User: How does a small helical binder grip a surface where exposed strands mix aromatic and aliphatic side chains with polar and charged ones? The target is a bacterial MutT/nudix family protein, and the minibinder has 92 residues.

Target: MPAGPAPGRVGVGVGVLVVHQGLVLLGRRLGAHGAGSWAAPGGALAFGEGLEACAARELHEETGLEARHYELGPYTSDVHAEAGRHDLTVFVVARGIVGTPARREPDRCEGWAWFPWDRWPQPLFAPLASLRAIGWRPGGA

Starting binder: MSGELRSKEEILREMRELAKEMEEAVEDAEKFTRAFLRFFSALIELNSKSFEEYFEKQMKAMDKYFELEEKVKKMSPEERKKLVEEAKKIAE

The two are predicted to dock like this:
């Protein structure tokens, strides 16, 4: 009998869309899944954590940046049968970037770079690819 | 699956459009700065020989975006007009 996917739990994560002057912050992933693909900063939602608090925490942990404003964006649901994963990703828009030398973390997550909203690098991490496919964009991007 | 650079014609067209946006925004520091940073990003792409080189340059330019933003936001309209003329020449 071929093994079907084990009953699993849907993971819940936050992707942080740092929007600055029409640009978005993306980095190329290292590590467990999606290595080599491009994603926004983000990570798993902790138990009891609010979505915007998660966005702020992940942004700071991964980039050293802070933002003055957070607002909820869309969400995506992504199934990766080969990896046995199903993730719900809530995107949170972050604006009003605060930070100077701390934003220089080029060797974390292989590095971070600004891209115009309409010129994202390839390949995209699945949640980000899904976000692009729905055609949504934040105001002022 | 790697990314791909736009043709030089496509990039130059966008840069000319952005230079026009900059010109129209010389009195609006926020709009001007936004258009300029997009112009700067396109210029990096124009001067790249491959997508990987473009990406490496964008990573290395991370701090430059903040430096340029601060500098350009503080420009007078007259200084912005000079920057527009330079942008137009580059985008020819």
């Amino acid at each position: 009998m071929p093994a079907g996917p084990a009953p699993g739990r849907v993971g819940v994560g936050v992707g942080v869309l740092v929007v600055h002057q029409g640009l978005v912050l993306l980095g190329r992933r290292l590590g467990a899944h999606g290595a080599g693909s491009w994603a926004a900063p983000g990570g798993a939602l902790a138990f009891g954590e609010g979505l915007e608090a998660c966005a702020a925490r992940e942004l700071h942990e991964e980039t050293g940046l802070e933002a003055r404003h957070y607002e909820l964006g869309p969400y995506t649901s992504d199934v990766h049968a080969e990896a046995g994963r199903h993730d719900l990703t809530v995107f949170v828009v972050a604006r009003g970037i605060v930070g100077t030398p701390a934003r220089r973390e080029p060797d974390r997550c292989e590095g971070w770079a600004w891209f115009p909203w309409d010129r994202w690098p390839q390949p995209l991490f699945a949640p980000l690819a899904s976000l692009r496919a729905i055609g949504w964009r934040p105001g002022g991007a | 699956m790697s990314g791909e650079l736009r043709s030089k014609e496509e990039i130059l067209r966008e840069m000319r459009e952005l230079a026009k946006e900059m010109e129209e925004a010389v009195e609006d520091a926020e709009k001007f700065t936004r258009a300029f940073l997009r112009f700067f990003s396109a210029l990096i792409e124009l001067n790249s020989k491959s997508f990987e080189e473009y990406f490496e340059k964008q990573m290395k330019a991370m701090d430059k975006y903040f430096e340029l933003e601060e500098k350009v936001k503080k420009m007078s309209p007259e200084e912005r007009k000079k920057l527009v003329e330079e942008a137009k020449k580059i985008a020819e």

Reply: It has to cover nonpolar groups while leaving polar ones either a partner or access to water. The structures and binding outcomes here are computational estimates, and none has been measured. Each mutant is compared with the parent sequence, meaning the best design so far.

User: Does the R34M mutant bind the target less well than the starting sequence?

Reply: Yes, less well by prediction. Methionine removes a positive charge from binder helix 2, but neither version docks convincingly, so contacts cannot explain the difference. Arg34 stays.

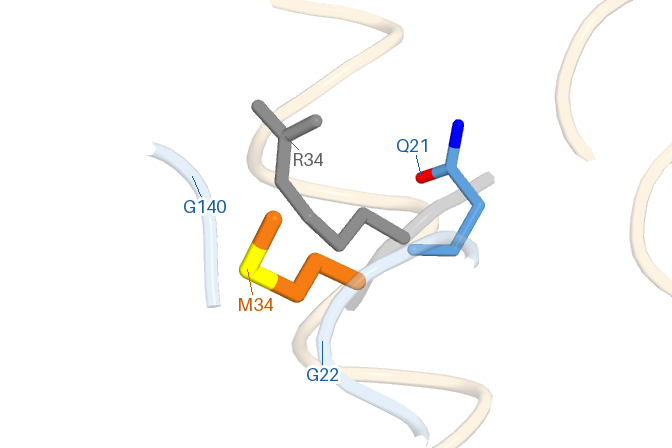
R34M near target Gln21 and Gly22, with the old side chain gray, the new one orange and target residues blue. Dashes in these pictures mark polar contacts in a single prediction; a bond that most other predictions lack is treated as absent in the text.

User: Is E69S tolerated without loss of affinity?

Reply: Yes, and predicted affinity even improves. The binder now adopts a defined placement, with Ser69 in helix 3 grazing target His20 and Gln21. A small, neutral side chain probably fits there more easily than a long carboxylate. E69S enters the parent sequence.

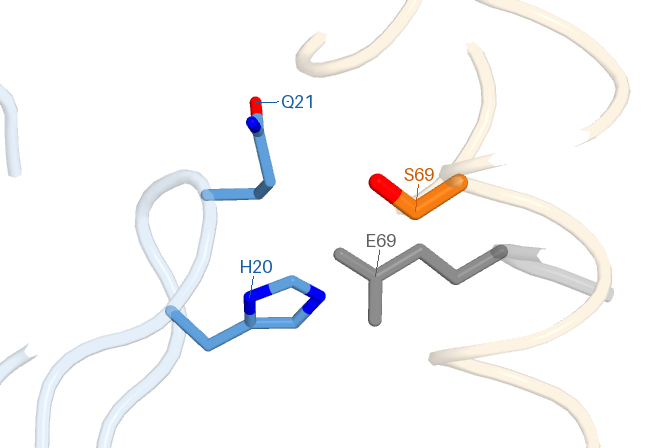
E69S beside target His20 and Gln21.

User: What is your verdict on Q58M: a help, a hindrance, or neither?

Reply: A large predicted hindrance in this parent sequence. Gln58 in helix 3 only brushes target Ala113 and Trp114, yet with methionine the binder has no reliable placement. Such light contacts do not explain the loss.

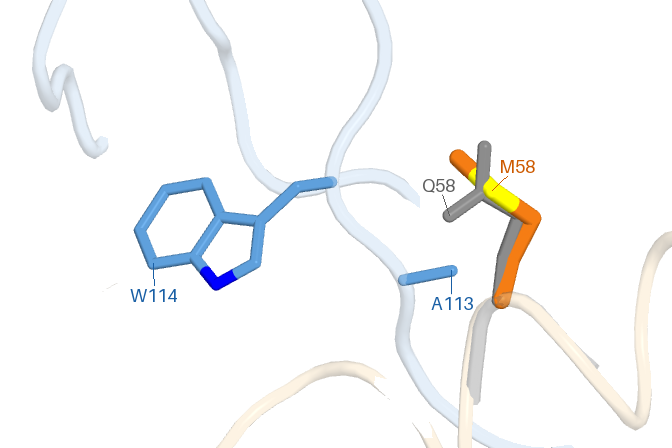
Q58M beside target Ala113 and Trp114.

User: Does R34L bind less well than the parent sequence?

Reply: Yes, far less well in the prediction. Binder Arg34 lies against target Gln21, and with leucine the docking becomes uncertain. Both nonpolar replacements fare poorly, suggesting that arginine's reach or polar tip suits this spot.

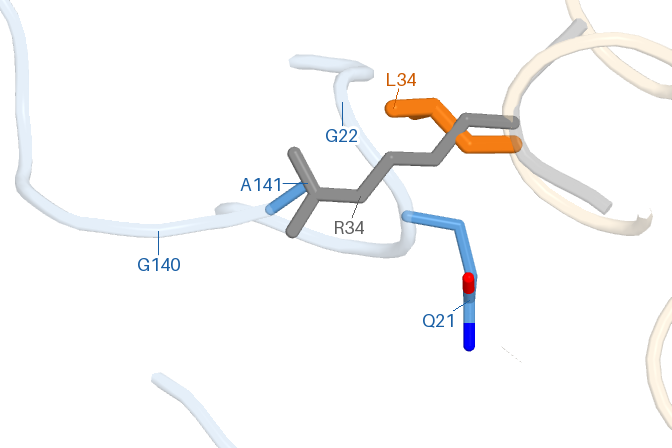
R34L near target Gln21, Gly22, Gly140 and Ala141.

User: Is L12A tolerated?

Reply: Yes, with computed affinity about unchanged. Neither side chain at this helix 1 position keeps contact with the target. Binder Met62 gains packing against target Trp112, without a clear benefit, and the mutation is not carried forward.

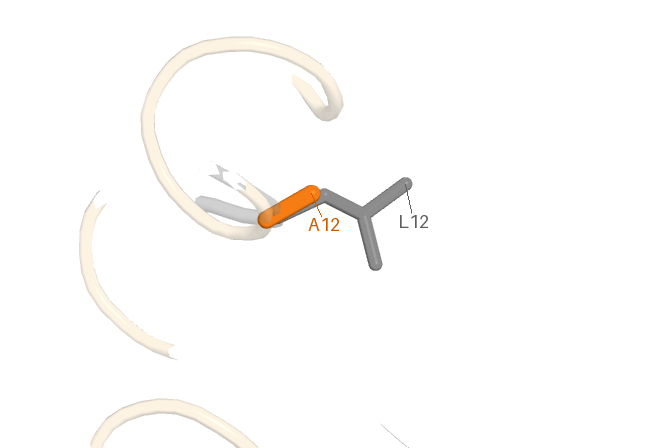
L12A, with no target residue near enough to draw.

User: Is E14L a help, a hindrance, or neither?

Reply: Neither, really, as modelled. Glu14 in helix 1 grazes target Arg119, while leucine makes no lasting contact. Binder Glu4 gains a backbone hydrogen bond to that arginine, and binder Tyr54 and Phe55 meet target Phe115, but these bring no net advantage. The parent sequence stays.

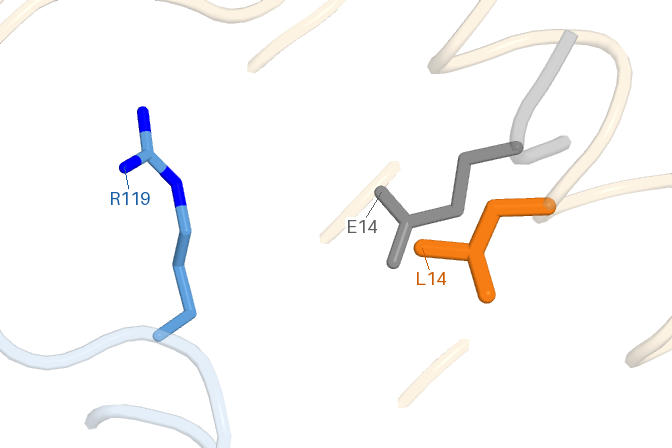
E14L near target Arg119.

User: Does the T33G mutant bind less well?

Reply: Yes, predicted binding is far weaker. Thr33 in helix 2 rests against target Gln21, and the glycine mutant has no dependable placement. Glycine removes the side chain altogether and makes the backbone more flexible, which may unsettle the helix.

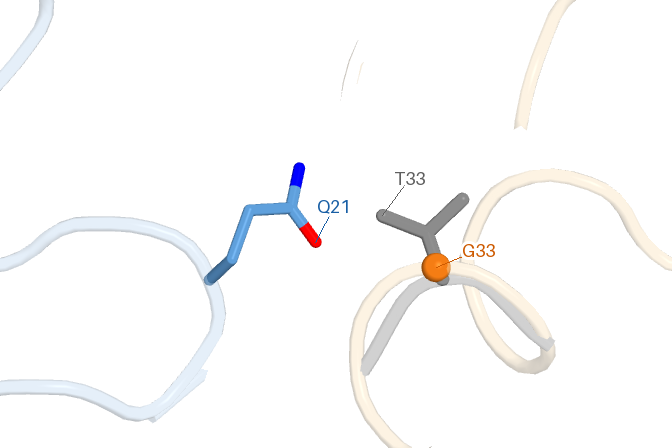
T33G overlaid on the parent sequence's pose, beside target Gln21.

User: Are E52L, M59Y and F66N tolerated together?

Reply: No, much of the predicted affinity is lost, along with any clear docking. All three lie in helix 3. Binder Glu52 forms a salt bridge with target Arg28, Met59 covers target Gly111, and Phe66 contacts target His20, Ile97 and Trp114. Losing a charge pair, adding a bulky ring or making a packing residue polar could each hurt, but their effects cannot be separated here.

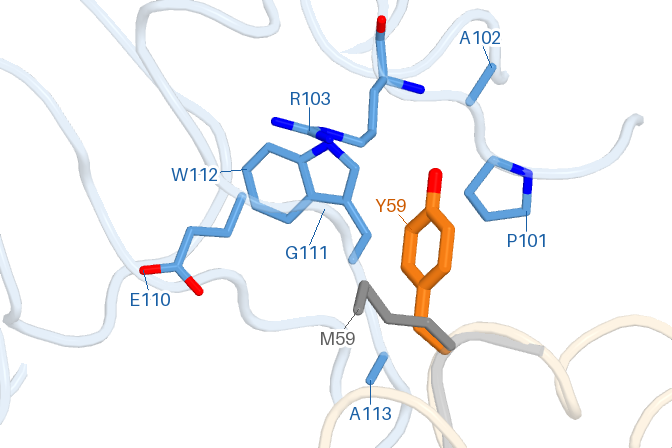
M59Y overlaid on the parent sequence's pose, near target Pro101, Glu110, Gly111 and Trp112.

User: What is your verdict on F66I?

Reply: A help, by prediction. Binder Ile66 keeps the packing against target His20 and Trp114 while giving up Ile97. Binder Met62 gains contact with target Trp112, and Ser69 now hydrogen-bonds to target His20. A smaller side chain that remains nonpolar may let helix 3 settle better. F66I joins the parent sequence.

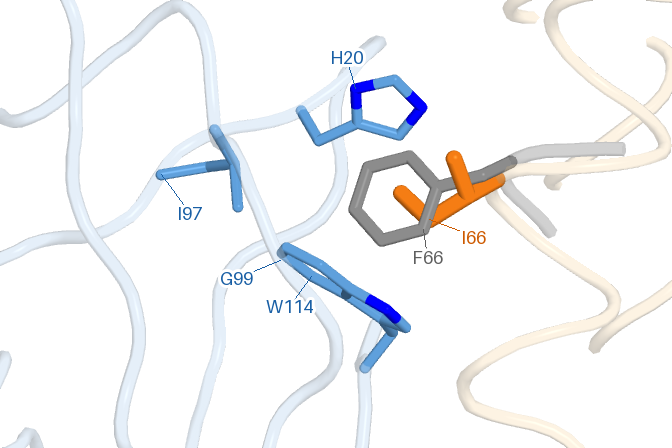
F66I among target His20, Ile97, Gly99 and Trp114.

User: Does the mutant with M1P, L37M and M59N bind less well?

Reply: Yes, far less well as modelled. Proline loses the light contacts of the binder's terminal Met1 with target Gly36, Gln122 and Pro123. In helix 2, Leu37 contacts target Gln21 and Leu23, whereas methionine keeps only Gln21. Asn59 trades packing against target Gly111 for a hydrogen bond to the Trp112 backbone.

Binder Gln58 also gains a bond to the target's Trp114 backbone, but Glu30 loses its bond to target Gln21, and Phe55 leaves target Glu110. The new hydrogen bonds may not repay the lost packing, though no single mutation can be blamed.

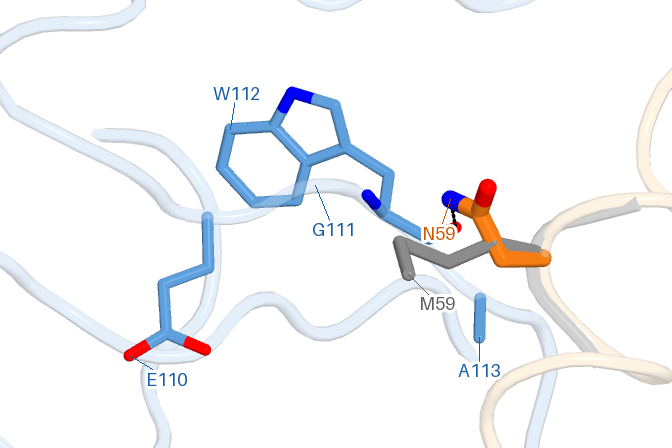
M59N beside target Glu110, Gly111, Trp112 and Ala113.

User: Is E52Y tolerated without loss of affinity?

Reply: No, predicted affinity is lost. Binder Glu52 pairs with target Arg28, while tyrosine finds no stable partner. The salt bridge seems worth more than any repulsion from nearby target Glu110, and glutamate stays.

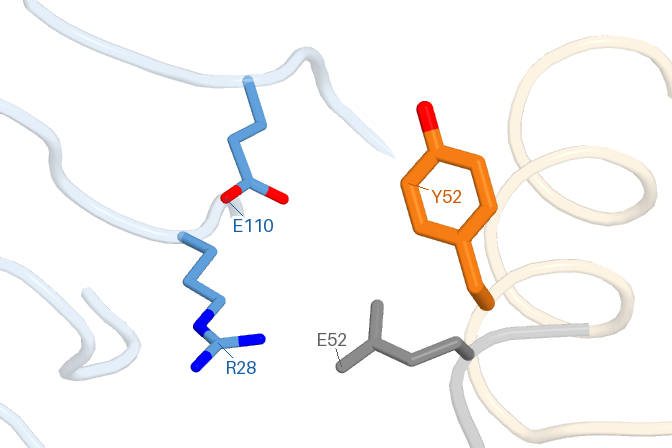
E52Y near target Arg28 and Glu110.

User: Does L37A help, hinder, or do neither?

Reply: It hinders predicted binding. Binder Ala37 still meets target Leu23 but no longer reaches Gln21. Binder Glu30 loses its hydrogen bond to that glutamine, and Ile66 leaves target His20. New contacts from binder Phe55 to target Phe115 and from Gln58 to the target's Trp114 backbone apparently do not compensate.

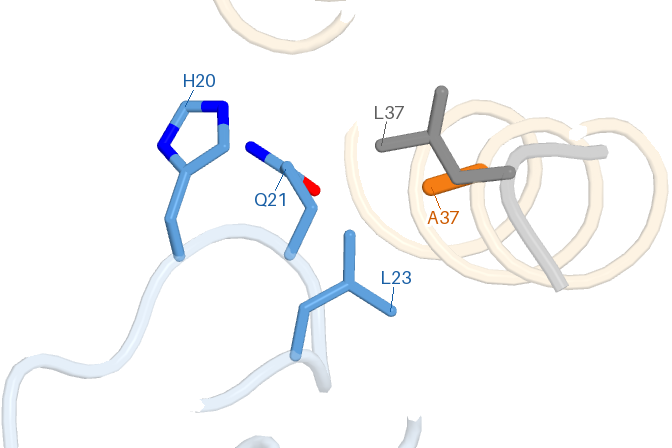
L37A beside target His20, Gln21 and Leu23.

User: Does S69N bind less well than the parent sequence?

Reply: Yes, it is expected to bind far less well. Binder Ser69 hydrogen-bonds to target His20, whereas asparagine leans on that ring and bonds to target Gln21 instead. Binder Thr33 and Leu37 lose their packing against target Gln21 and Leu23, respectively, although Phe55 gains target Phe115. The larger amide may disturb how helix 2 sits.

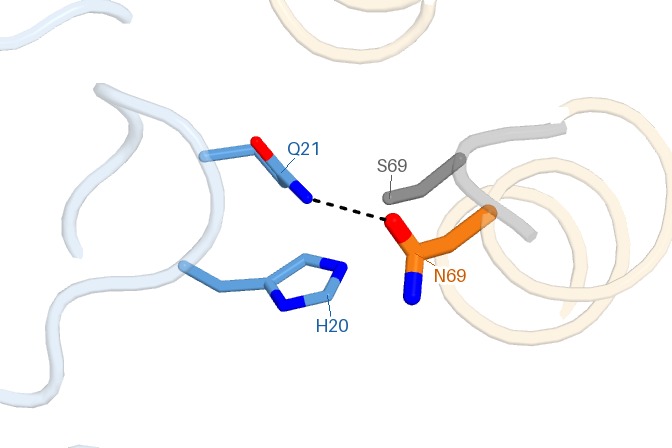
S69N beside target His20 and Gln21.

User: Is M62L tolerated?

Reply: Yes, and computed affinity even improves. Leu62 in helix 3 retains methionine's contacts with target Pro101, Trp112, Ala113 and Trp114, including the backbone hydrogen bond to Trp114, and drops Leu25. No new contact explains the gain, though leucine favors helices and has less flexibility to lose on binding. M62L is carried forward.

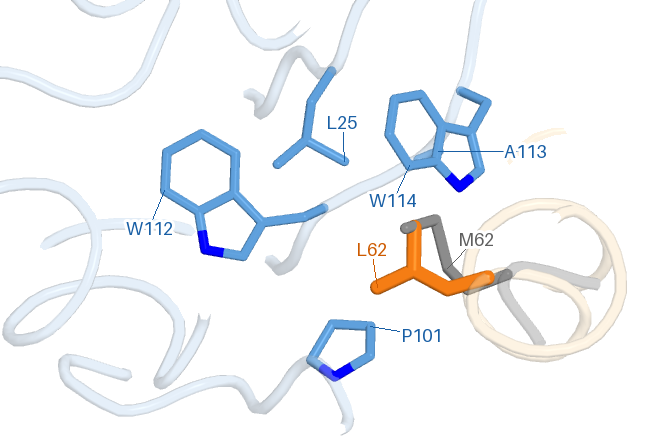
M62L among target Leu25, Pro101, Trp112, Ala113 and Trp114.

User: What is your verdict on T33A, F51I and Q58M together?

Reply: A predicted help. Binder Ala33 only grazes target Gln21, where threonine packed against it. In helix 3, Ile51 gives up phenylalanine's contacts with target Trp38 and Pro121, while Met58 exchanges glutamine's faint contacts for packing against target Phe115. Binder Phe55 shifts from target Arg28 and Ala113 to Phe115 and Pro121, Ser41 gains target Pro116, and Leu62 loses target Ala113.

This looks like a repacking around the target's Phe115 ring. Q58M alone does badly in an earlier parent sequence, so context may matter, and no one mutation earns the credit. All three are kept.

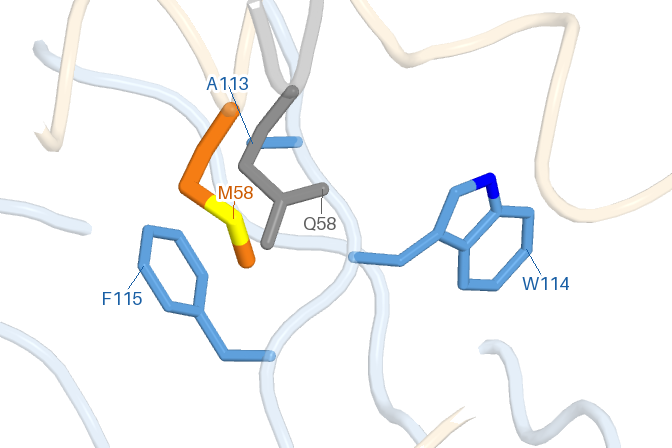
Q58M beside target Ala113, Trp114 and Phe115.

User: Does the D63F mutant bind less well?

Reply: Yes, far less well by prediction. Asp63 in helix 3 rests against target Thr100, and phenylalanine keeps that contact while adding Pro101. The contacts do not account for the drop, but this position may prefer a small or charged group to a large ring.

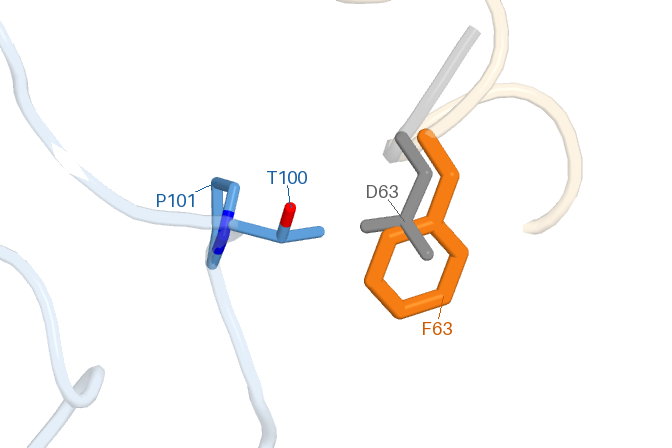
D63F beside target Thr100 and Pro101.

User: Is L37I tolerated without loss of affinity?

Reply: No, modelled affinity falls sharply. Binder Ile37 keeps target Leu23 but loses Gln21, which gains a hydrogen bond from binder Ser69. Isoleucine matches leucine in size but branches closer to the backbone, so shape is the likely issue. Of the side chains tried here, only leucine spans both target residues.

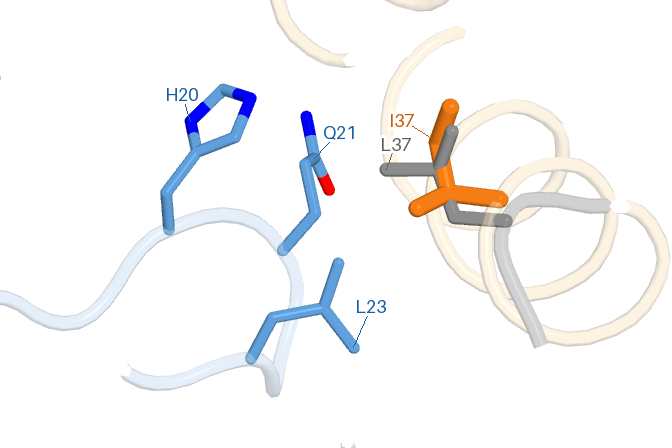
L37I beside target His20, Gln21 and Leu23.

User: Which design comes out best overall?

Reply: The one carrying T33A, F51I, Q58M, M62L, F66I and E69S. It is predicted to bind far better than the start, with a confidently modelled interface.

Final binder: MSGELRSKEEILREMRELAKEMEEAVEDAEKFARAFLRFFSALIELNSKSIEEYFEKMMKALDKYIELSEKVKKMSPEERKKLVEEAKKIAE

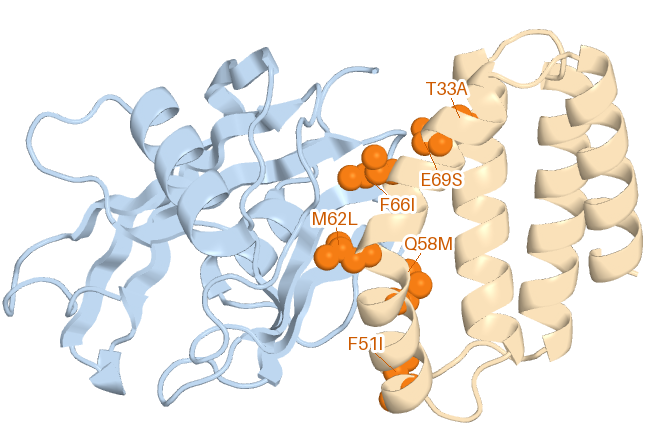
The final complex, with the target pale blue, the binder pale orange and side chains that differ from the start as orange spheres.

User: What does this target want from a binder?

Reply: The predictions favor a nonpolar face on helix 3 laid across the target's aromatic strand residues. Binder Phe55 and Met58 cover target Phe115, Met59 meets target Trp38, Gly111 and Trp112, and binder Leu62, Tyr65 and Ile66 gather around target Trp114. Branched aliphatic side chains are favored at 62 and 66, each supported by a single mutation.

Around target His20, Gln21 and Leu23, the predictions favor a precise fit: leucine at binder position 37, arginine at 34, and a small serine at 69 bonding to the histidine, with binder Glu30 bonding to the glutamine. Charge pairs border the patch. Binder Glu52 pairs with target Arg28, and binder Arg38 and Glu45 pair with target Asp118 and Arg119, though no mutant tests those last two.

The predictions disfavor glycine at binder position 33, methionine or leucine at 34, a shorter or differently branched side chain at 37, tyrosine in place of the charge at 52, phenylalanine at 63, and glutamate or asparagine at 69. They favor side chains of the right shape with their polar partners preserved, and an added contact alone is no assurance of a better design.